Computed replacements in an antibody Fv against a Metal ABC transporter ATPase from Paraburkholderia phenazinium

The site considered here sets a mixed chemical problem. A glycine-rich loop offers exposed backbone and two large hydrophobic side chains, while several arginines around it call for negative or neutral polar partners. A binder must therefore bury greasy surface, satisfy backbone polar groups and manage positive charge all at once. The target was a Metal ABC transporter ATPase, and the sequence used may be a single domain of it. The binder was an antibody Fv, with heavy chain HC and light chain LC, each numbered sequentially from its first residue. Structures and effects alike were computed from models of the interface; nothing was measured.

Target sequence: MGIHMQITYVGFAGSAQIESAAAVQFVRLERFGHAIAGCHLAIEALRERPALLARVSAASADAIGGMFGPRLLFDARLDLIARDGDLVPVEHCMHADPNVAVRTAFDKAERQLECGAVGARH
Starting Fv: VH: QVQLQESGPGLVKPSETLSLTCAVSGYSISNMIQWGWIRQPPGKGLEWIGSINRNGRPNYNPSLKSRVTISVDTSKNQFSLKLSSVTAADTAVYYCAGQLDDDDFTINWGQGTLVTVSS VL: QSVLTQPPSVSAAPGQKVTISCSGSSSNIELQFVSWYQQLPGTAPKLLIYDNSKRASGIPDRFSGSKSGTSATLGITGLQTGDEADYYCGTVDSSGHDVFGGGTKLEIK

Computed backbone of the complex, before any changes:
Amino acid sequence: MGIHMQITYVGFAGSAQIESAAAVQFVRLERFGHAIAGCHLAIEALRERPALLARVSAASADAIGGMFGPRLLFDARLDLIARDGDLVPVEHCMHADPNVAVRTAFDKAERQLECGAVGARH
Amino acid sequence: QVQLQESGPGLVKPSETLSLTCAVSGYSISNMIQWGWIRQPPGKGLEWIGSINRNGRPNYNPSLKSRVTISVDTSKNQFSLKLSSVTAADTAVYYCAGQLDDDDFTINWGQGTLVTVSS
Amino acid sequence: QSVLTQPPSVSAAPGQKVTISCSGSSSNIELQFVSWYQQLPGTAPKLLIYDNSKRASGIPDRFSGSKSGTSATLGITGLQTGDEADYYCGTVDSSGHDVFGGGTKLEIK
Repeated sequence: MGIHMQITYVGFAGSAQIESAAAVQFVRLERFGHAIAGCHLAIEALRERPALLARVSAASADAIGGMFGPRLLFDARLDLIARDGDLVPVEHCMHADPNVAVRTAFDKAERQLECGAVGARH
Repeated sequence: QVQLQESGPGLVKPSETLSLTCAVSGYSISNMIQWGWIRQPPGKGLEWIGSINRNGRPNYNPSLKSRVTISVDTSKNQFSLKLSSVTAADTAVYYCAGQLDDDDFTINWGQGTLVTVSS
Repeated sequence: QSVLTQPPSVSAAPGQKVTISCSGSSSNIELQFVSWYQQLPGTAPKLLIYDNSKRASGIPDRFSGSKSGTSATLGITGLQTGDEADYYCGTVDSSGHDVFGGGTKLEIK
């Protein structure tokens, strides 16, 4: 039973490097094809600002801004698509390296699936 | 207009601590995001020394980090650099810089001050 | 050895054009904003280009910046003798460390 991933970029055009990193991480979810039909990965580029840093989870960010220009941060949000059609959000993460943001999002998704928590916990 | 000016001894002996102050005029440093220092050895390129942000978190060049302290004194509208255990390799023009909290994150540089490390 | 690689020097005659390259990596130039600075002799560096291609206030449009992959380029057209200076690229890496190129000396014949 196969699963599919869709990727959406917000605030930048994306890159082949990010596509490849996401594809590598997506392999980790294939063994859960009995529970999910796929996932949506949204990656948003945001300028590093003091107000933005207040919104970033300490567990998801190690952001210390560069001085000589605003740093871009990448917020990776992953929604699992359950076989019954429900969208199950995964705690998103933000990092200056989008590969780290993506990997961390999939770490959380895999942990959530291993615990059998496919349905939303609100 | 925002102006930054470095001050401190122009001559420091080896093994001592290099200590510089950056005085800011025309702007309150409490409205800046980050404060930092850059140096340039004579005839060579720019080297970022480090910065400290509004939250008090330092970010130092790994090659220097064990010797660097950057601190901010908002009551005096100043910030400072201390670089310990200096050698002749630390001879450079030292620039301070401040990052404004605007949409373009404007950086204002000081004029630079030469510090020579010599016995 | 600087993290960002620039040619040590370039030269051209007045009125000509020149490009200055800056090579980095995926952890800096590719995914982060690139800035360019002009340093006239005896002065502090001055921002020319930020956000890869945007000119700082008061910078004429004969200065331009672009980025492709892990490389950035500063273009200068209509060269004037006053353009003789050192030029630095700069960016931030994924660890939040500011990095500069080694600098390029522009000589006007």

In the starting model, HC I38, I107 and W109 and LC F100 packed against target F68, and HC Q34, S51 and Q99 lay on target M67. LC D51 formed a salt bridge with target R47, and LC D98 hydrogen-bonded to the backbone of target M67 and F68.

The first mutant carried LC L31F in CDR-L1. The old leucine packed only on target P98. The replacement was predicted to be helpful, and F31 became part of the parent sequence. The phenylalanine reached target S15, I18, F74 and P98, and its larger aromatic surface probably filled this mostly hydrophobic patch better.

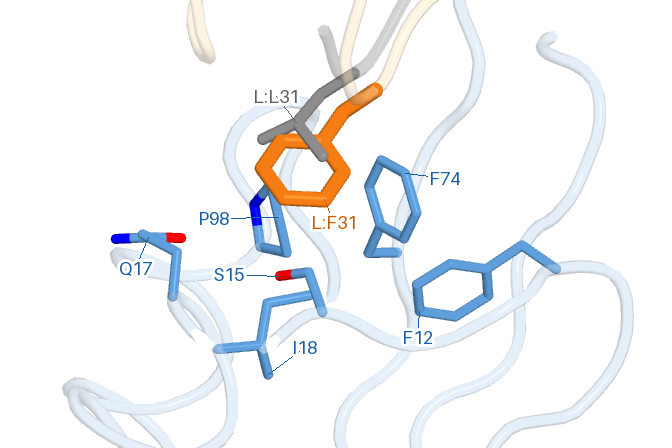
LC L31F near target F12, S15, Q17, I18, F74 and P98; in the close-ups the old side chain is gray, the new one orange and the target residues blue. These views use one predicted model apiece and draw its polar contacts as dashes; the text goes by what most predictions agree on, which may be fewer bonds.

The next mutant combined HC I107Y in CDR-H3 with LC F31V/Q32M in CDR-L1. In the parent sequence, I107 packed on target M67 and F68, F31 held the patch just described, and Q32 packed on target R71 and L72 while hydrogen-bonding to the backbone of L72 and A96. The combination was computed to be strongly unfavorable, and the parent sequence was kept. No reliable placement of the new side chains emerged. Valine is smaller than phenylalanine and methionine cannot replace glutamine's hydrogen bonds, but the three effects could not be separated.

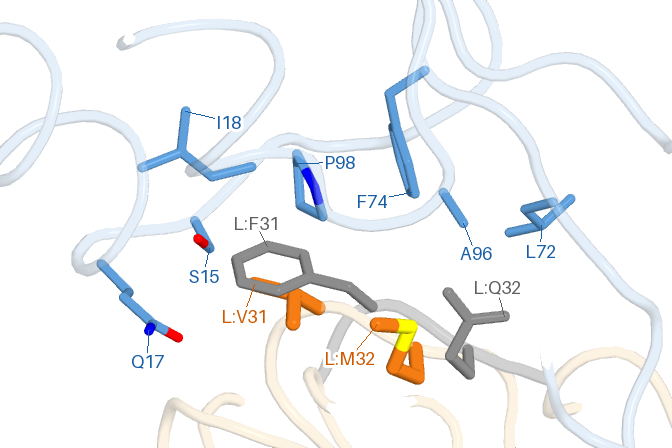
LC F31V/Q32M near target S15, Q17, I18, L72, F74, A96 and P98.

HC D104E, in CDR-H3, lengthened an acidic side chain that had no steady contact with the target. The replacement was predicted to be harmless, with no real change, and was not carried forward. E104 made only a marginal approach to target R47, so the preserved negative charge apparently gained little from its extra length.

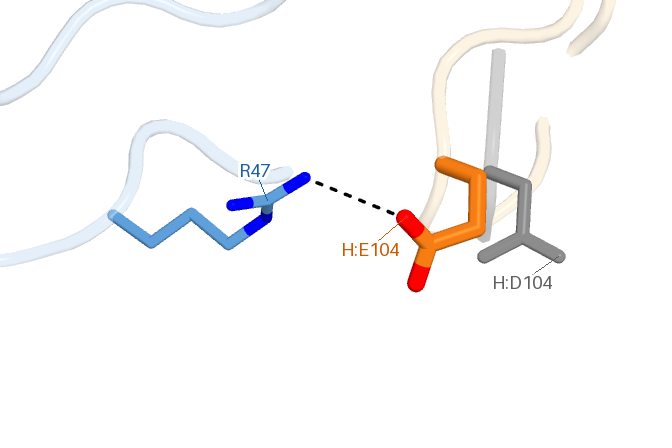
HC D104E near target R47.

HC Q99K changed another CDR-H3 residue. Q99 had packed on target M67 and hydrogen-bonded to its backbone. The mutant was expected to help, and K99 joined the parent sequence. Yet K99 kept only the packing on M67, and neighboring HC A97 lost its own packing there. The contacts therefore did not explain the gain.

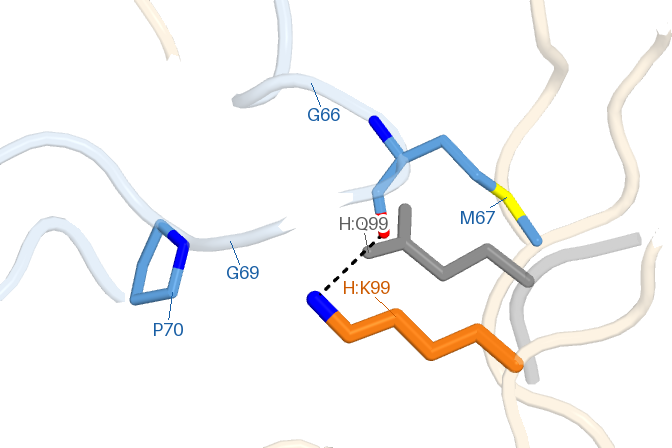
HC Q99K near target G66, M67, G69 and P70.

A further mutant joined HC K99Y with LC F31M/Q32W. K99 packed on target M67, F31 on I18, F74 and P98, and Q32 on R71 and L72, with hydrogen bonds to the backbone of L72 and A96. This set was computed to be strongly unfavorable and was dropped. Again the model gave no dependable position for any of the new side chains. Loss of the glutamine's polar contacts may have contributed, but no single replacement could be blamed.

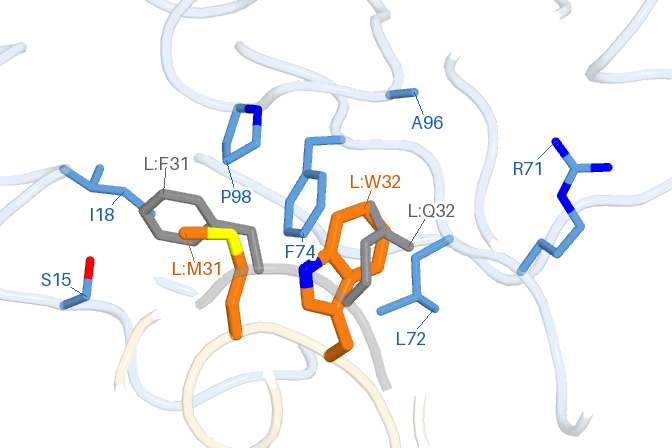
LC F31M/Q32W near target S15, I18, R71, L72, F74, A96 and P98.

HC R57W, in CDR-H2, exchanged a charged side chain for a large aromatic one. R57 had packed on target I64. The effect was predicted to be neutral, and R57 stayed. W57 lay only at the fringe of target S60, D62 and I64, so its added bulk seemed to find little surface to cover.

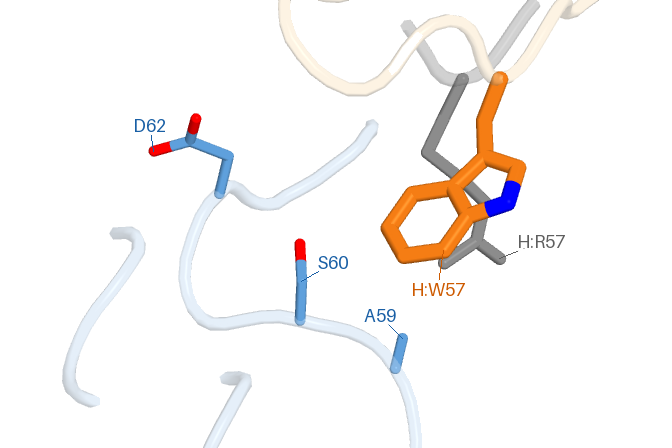
HC R57W near target A59, S60 and D62, with the old binder laid onto the new pose.

LC S26K placed a positive charge in CDR-L1, at a serine with no steady target contact. The replacement was expected to hurt badly, and S26 was retained. K26 only grazed target S15 and Q17. Elsewhere, LC Q32 lost its packing on L72 and its hydrogen bond to the backbone of A96, and HC N53 lost I64, while HC D103 gained contact with R49. These shifts accompanied the decline but did not fully account for it.

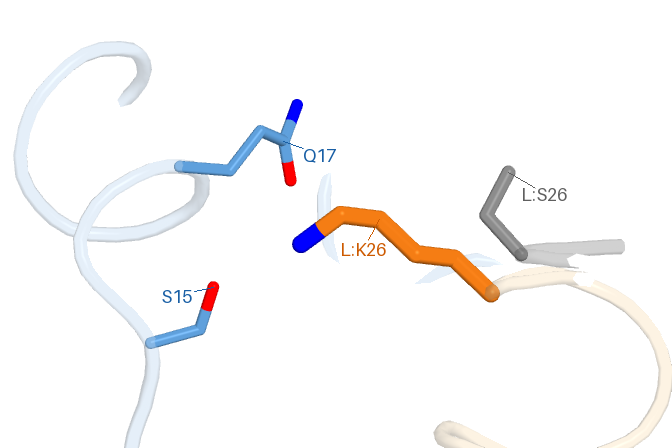
LC S26K near target S15 and Q17, with the old binder laid onto the new pose.

HC A97P altered a small CDR-H3 residue that lay at the edge of target M67. The mutant was predicted to be about as good as its parent sequence, which remained unchanged. P97 packed on both M67 and F68, but HC I107 gave up its contact with M67, so one hydrophobic contact may have been traded for another.

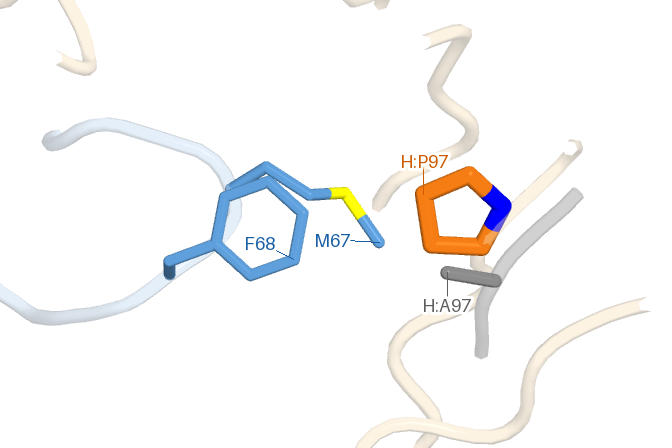
HC A97P near target M67 and F68.

HC N53D introduced a negative charge in CDR-H2, where N53 packed on target I64. It was computed to be neither favorable nor unfavorable, and N53 was kept. D53 packed on the same isoleucine, a nonpolar partner that offers the added charge no obvious reward.

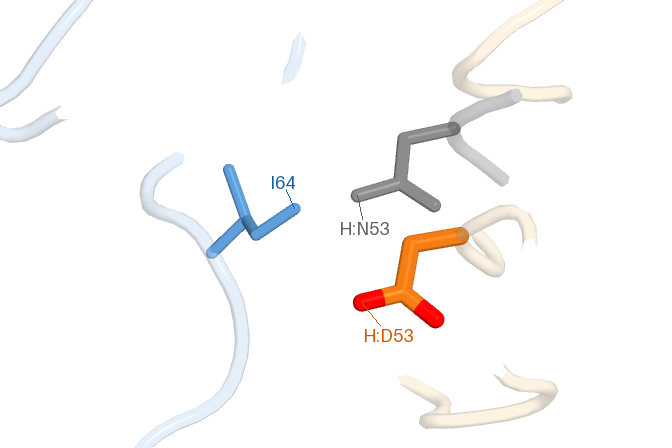
HC N53D near target I64.

LC V92T, in CDR-L3, replaced a nonpolar side chain with a polar one of similar size. V92 packed on target G66 and G69. The replacement was predicted to be harmless, without a meaningful gain, and V92 stayed. T92 packed on G66 and R71 and hydrogen-bonded to the backbone of G69. That new bond was perhaps offset by the loss of hydrophobic character.

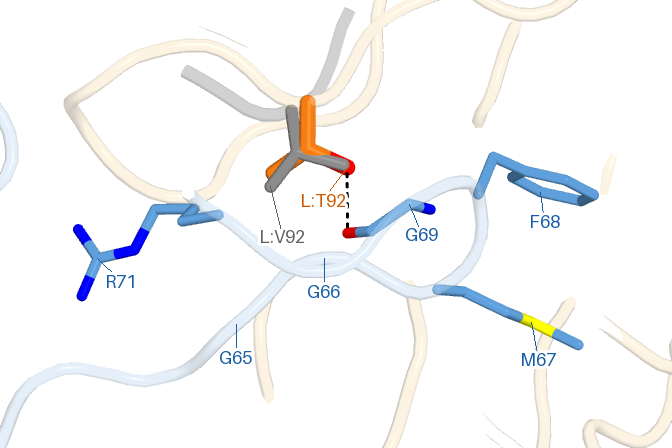
LC V92T near target G65, G66, M67, F68, G69 and R71.

LC S95G removed a small polar side chain from CDR-L3, where S95 lay at the margin of target R71. The effect was expected to be negligible, and the parent sequence stood. G95 kept the same marginal position, which suggests that the serine side chain had contributed little.

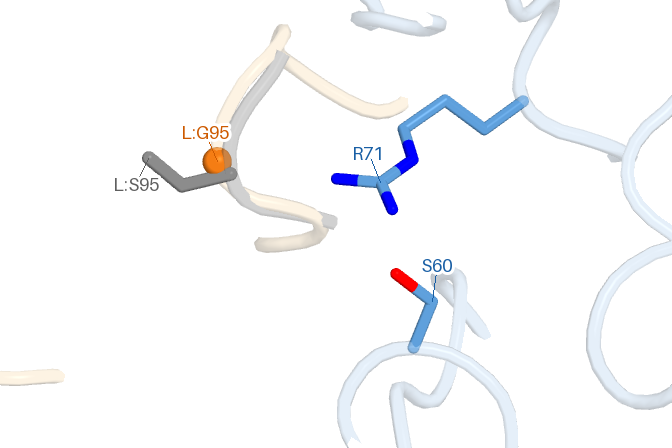
LC S95G near target S60 and R71.

The next mutant combined LC F33L/S35N in CDR-L1 with LC G96A in CDR-L3. F33 packed on target R47 and L72, S35 came near F68, and G96 skirted I64, G65, G66 and R71. Together the replacements were predicted to be helpful, and all three entered the parent sequence. L33 kept L72 but released R47, N35 hydrogen-bonded to the backbone of F68, and A96 packed on R71. The new polar contact is a plausible contributor, though the gain belonged to the set and could not be divided.

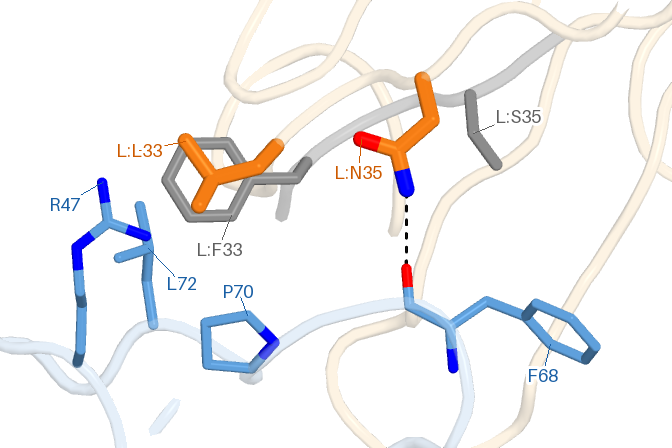
LC F33L/S35N near target R47, F68, P70 and L72.

LC D98A removed a charged CDR-L3 side chain that packed on target G66, M67 and F68 and hydrogen-bonded to the backbone of the latter two. The mutant was computed to be nearly equivalent to its parent sequence, and D98 was retained. A98 packed only on F68, while HC K99 regained M67 and LC V92 reached F68. Those hydrophobic contacts may have compensated for the lost hydrogen bonds.

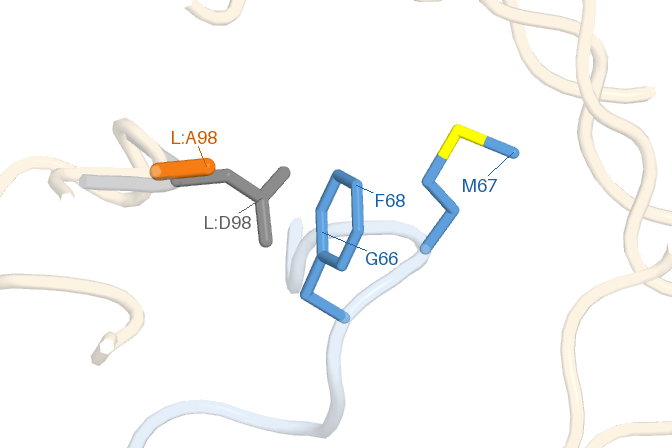
LC D98A near target G66, M67 and F68.

LC S95R returned to the CDR-L3 position beside target R71, this time with a long, positively charged side chain. It was predicted to be harmless, with no appreciable change, and S95 remained. R95 stayed at the margin of R71, so the like charges were probably not pressed together.

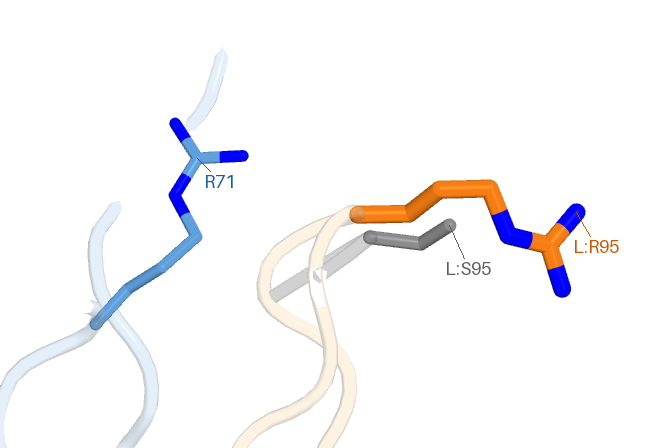
LC S95R near target R71.

The overall best design therefore carried HC Q99K and LC L31F/F33L/S35N/G96A, and was predicted to be far better than the starting Fv.

Final Fv: VH: QVQLQESGPGLVKPSETLSLTCAVSGYSISNMIQWGWIRQPPGKGLEWIGSINRNGRPNYNPSLKSRVTISVDTSKNQFSLKLSSVTAADTAVYYCAGKLDDDDFTINWGQGTLVTVSS VL: QSVLTQPPSVSAAPGQKVTISCSGSSSNIEFQLVNWYQQLPGTAPKLLIYDNSKRASGIPDRFSGSKSGTSATLGITGLQTGDEADYYCGTVDSSAHDVFGGGTKLEIK

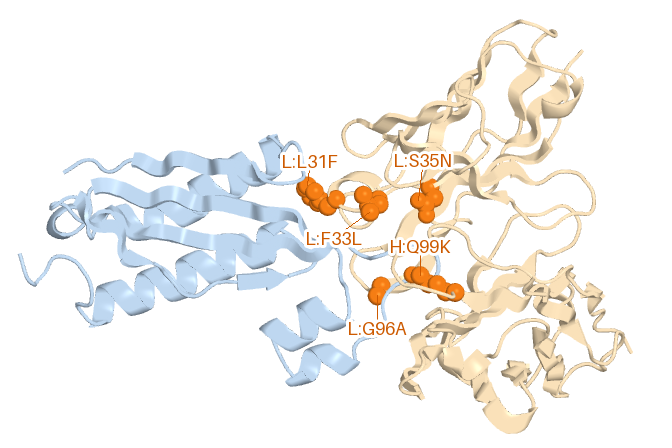
The whole final complex, with the target pale blue, the binder pale orange and the side chains that differ from the start shown as orange spheres.

The predictions favored a hydrophobic center around target F68 and M67, covered by HC I38, I107 and W109 and LC F100. At LC 31 they favored a large aromatic side chain against I18, F74 and P98. LC Q32 supplied a hydrogen bond to the backbone of L72, and both mutants that replaced it with a hydrophobic residue fared far worse, though always alongside other changes. LC N35 offered a similar polar contact to the backbone of F68, but its benefit was not isolated. Lysine was favored over glutamine at HC 99, where the final model showed a hydrogen bond to the backbone of G66.

Acidic side chains suited the target's arginines: LC D51 paired with R47 and HC D103 with R49. HC R57 paired with D62 in the final model, although tryptophan had been tolerated there earlier. LC K54 lay close to R47, an unfavorable pairing of like charges that was never tested. HC 53, 97 and 104 and LC 92, 95 and 98 tolerated the replacements tried, so they appear to offer freedom rather than leverage. The predictions advise against lysine at LC 26 and against changing LC 31 and 32 together with a CDR-H3 contact residue.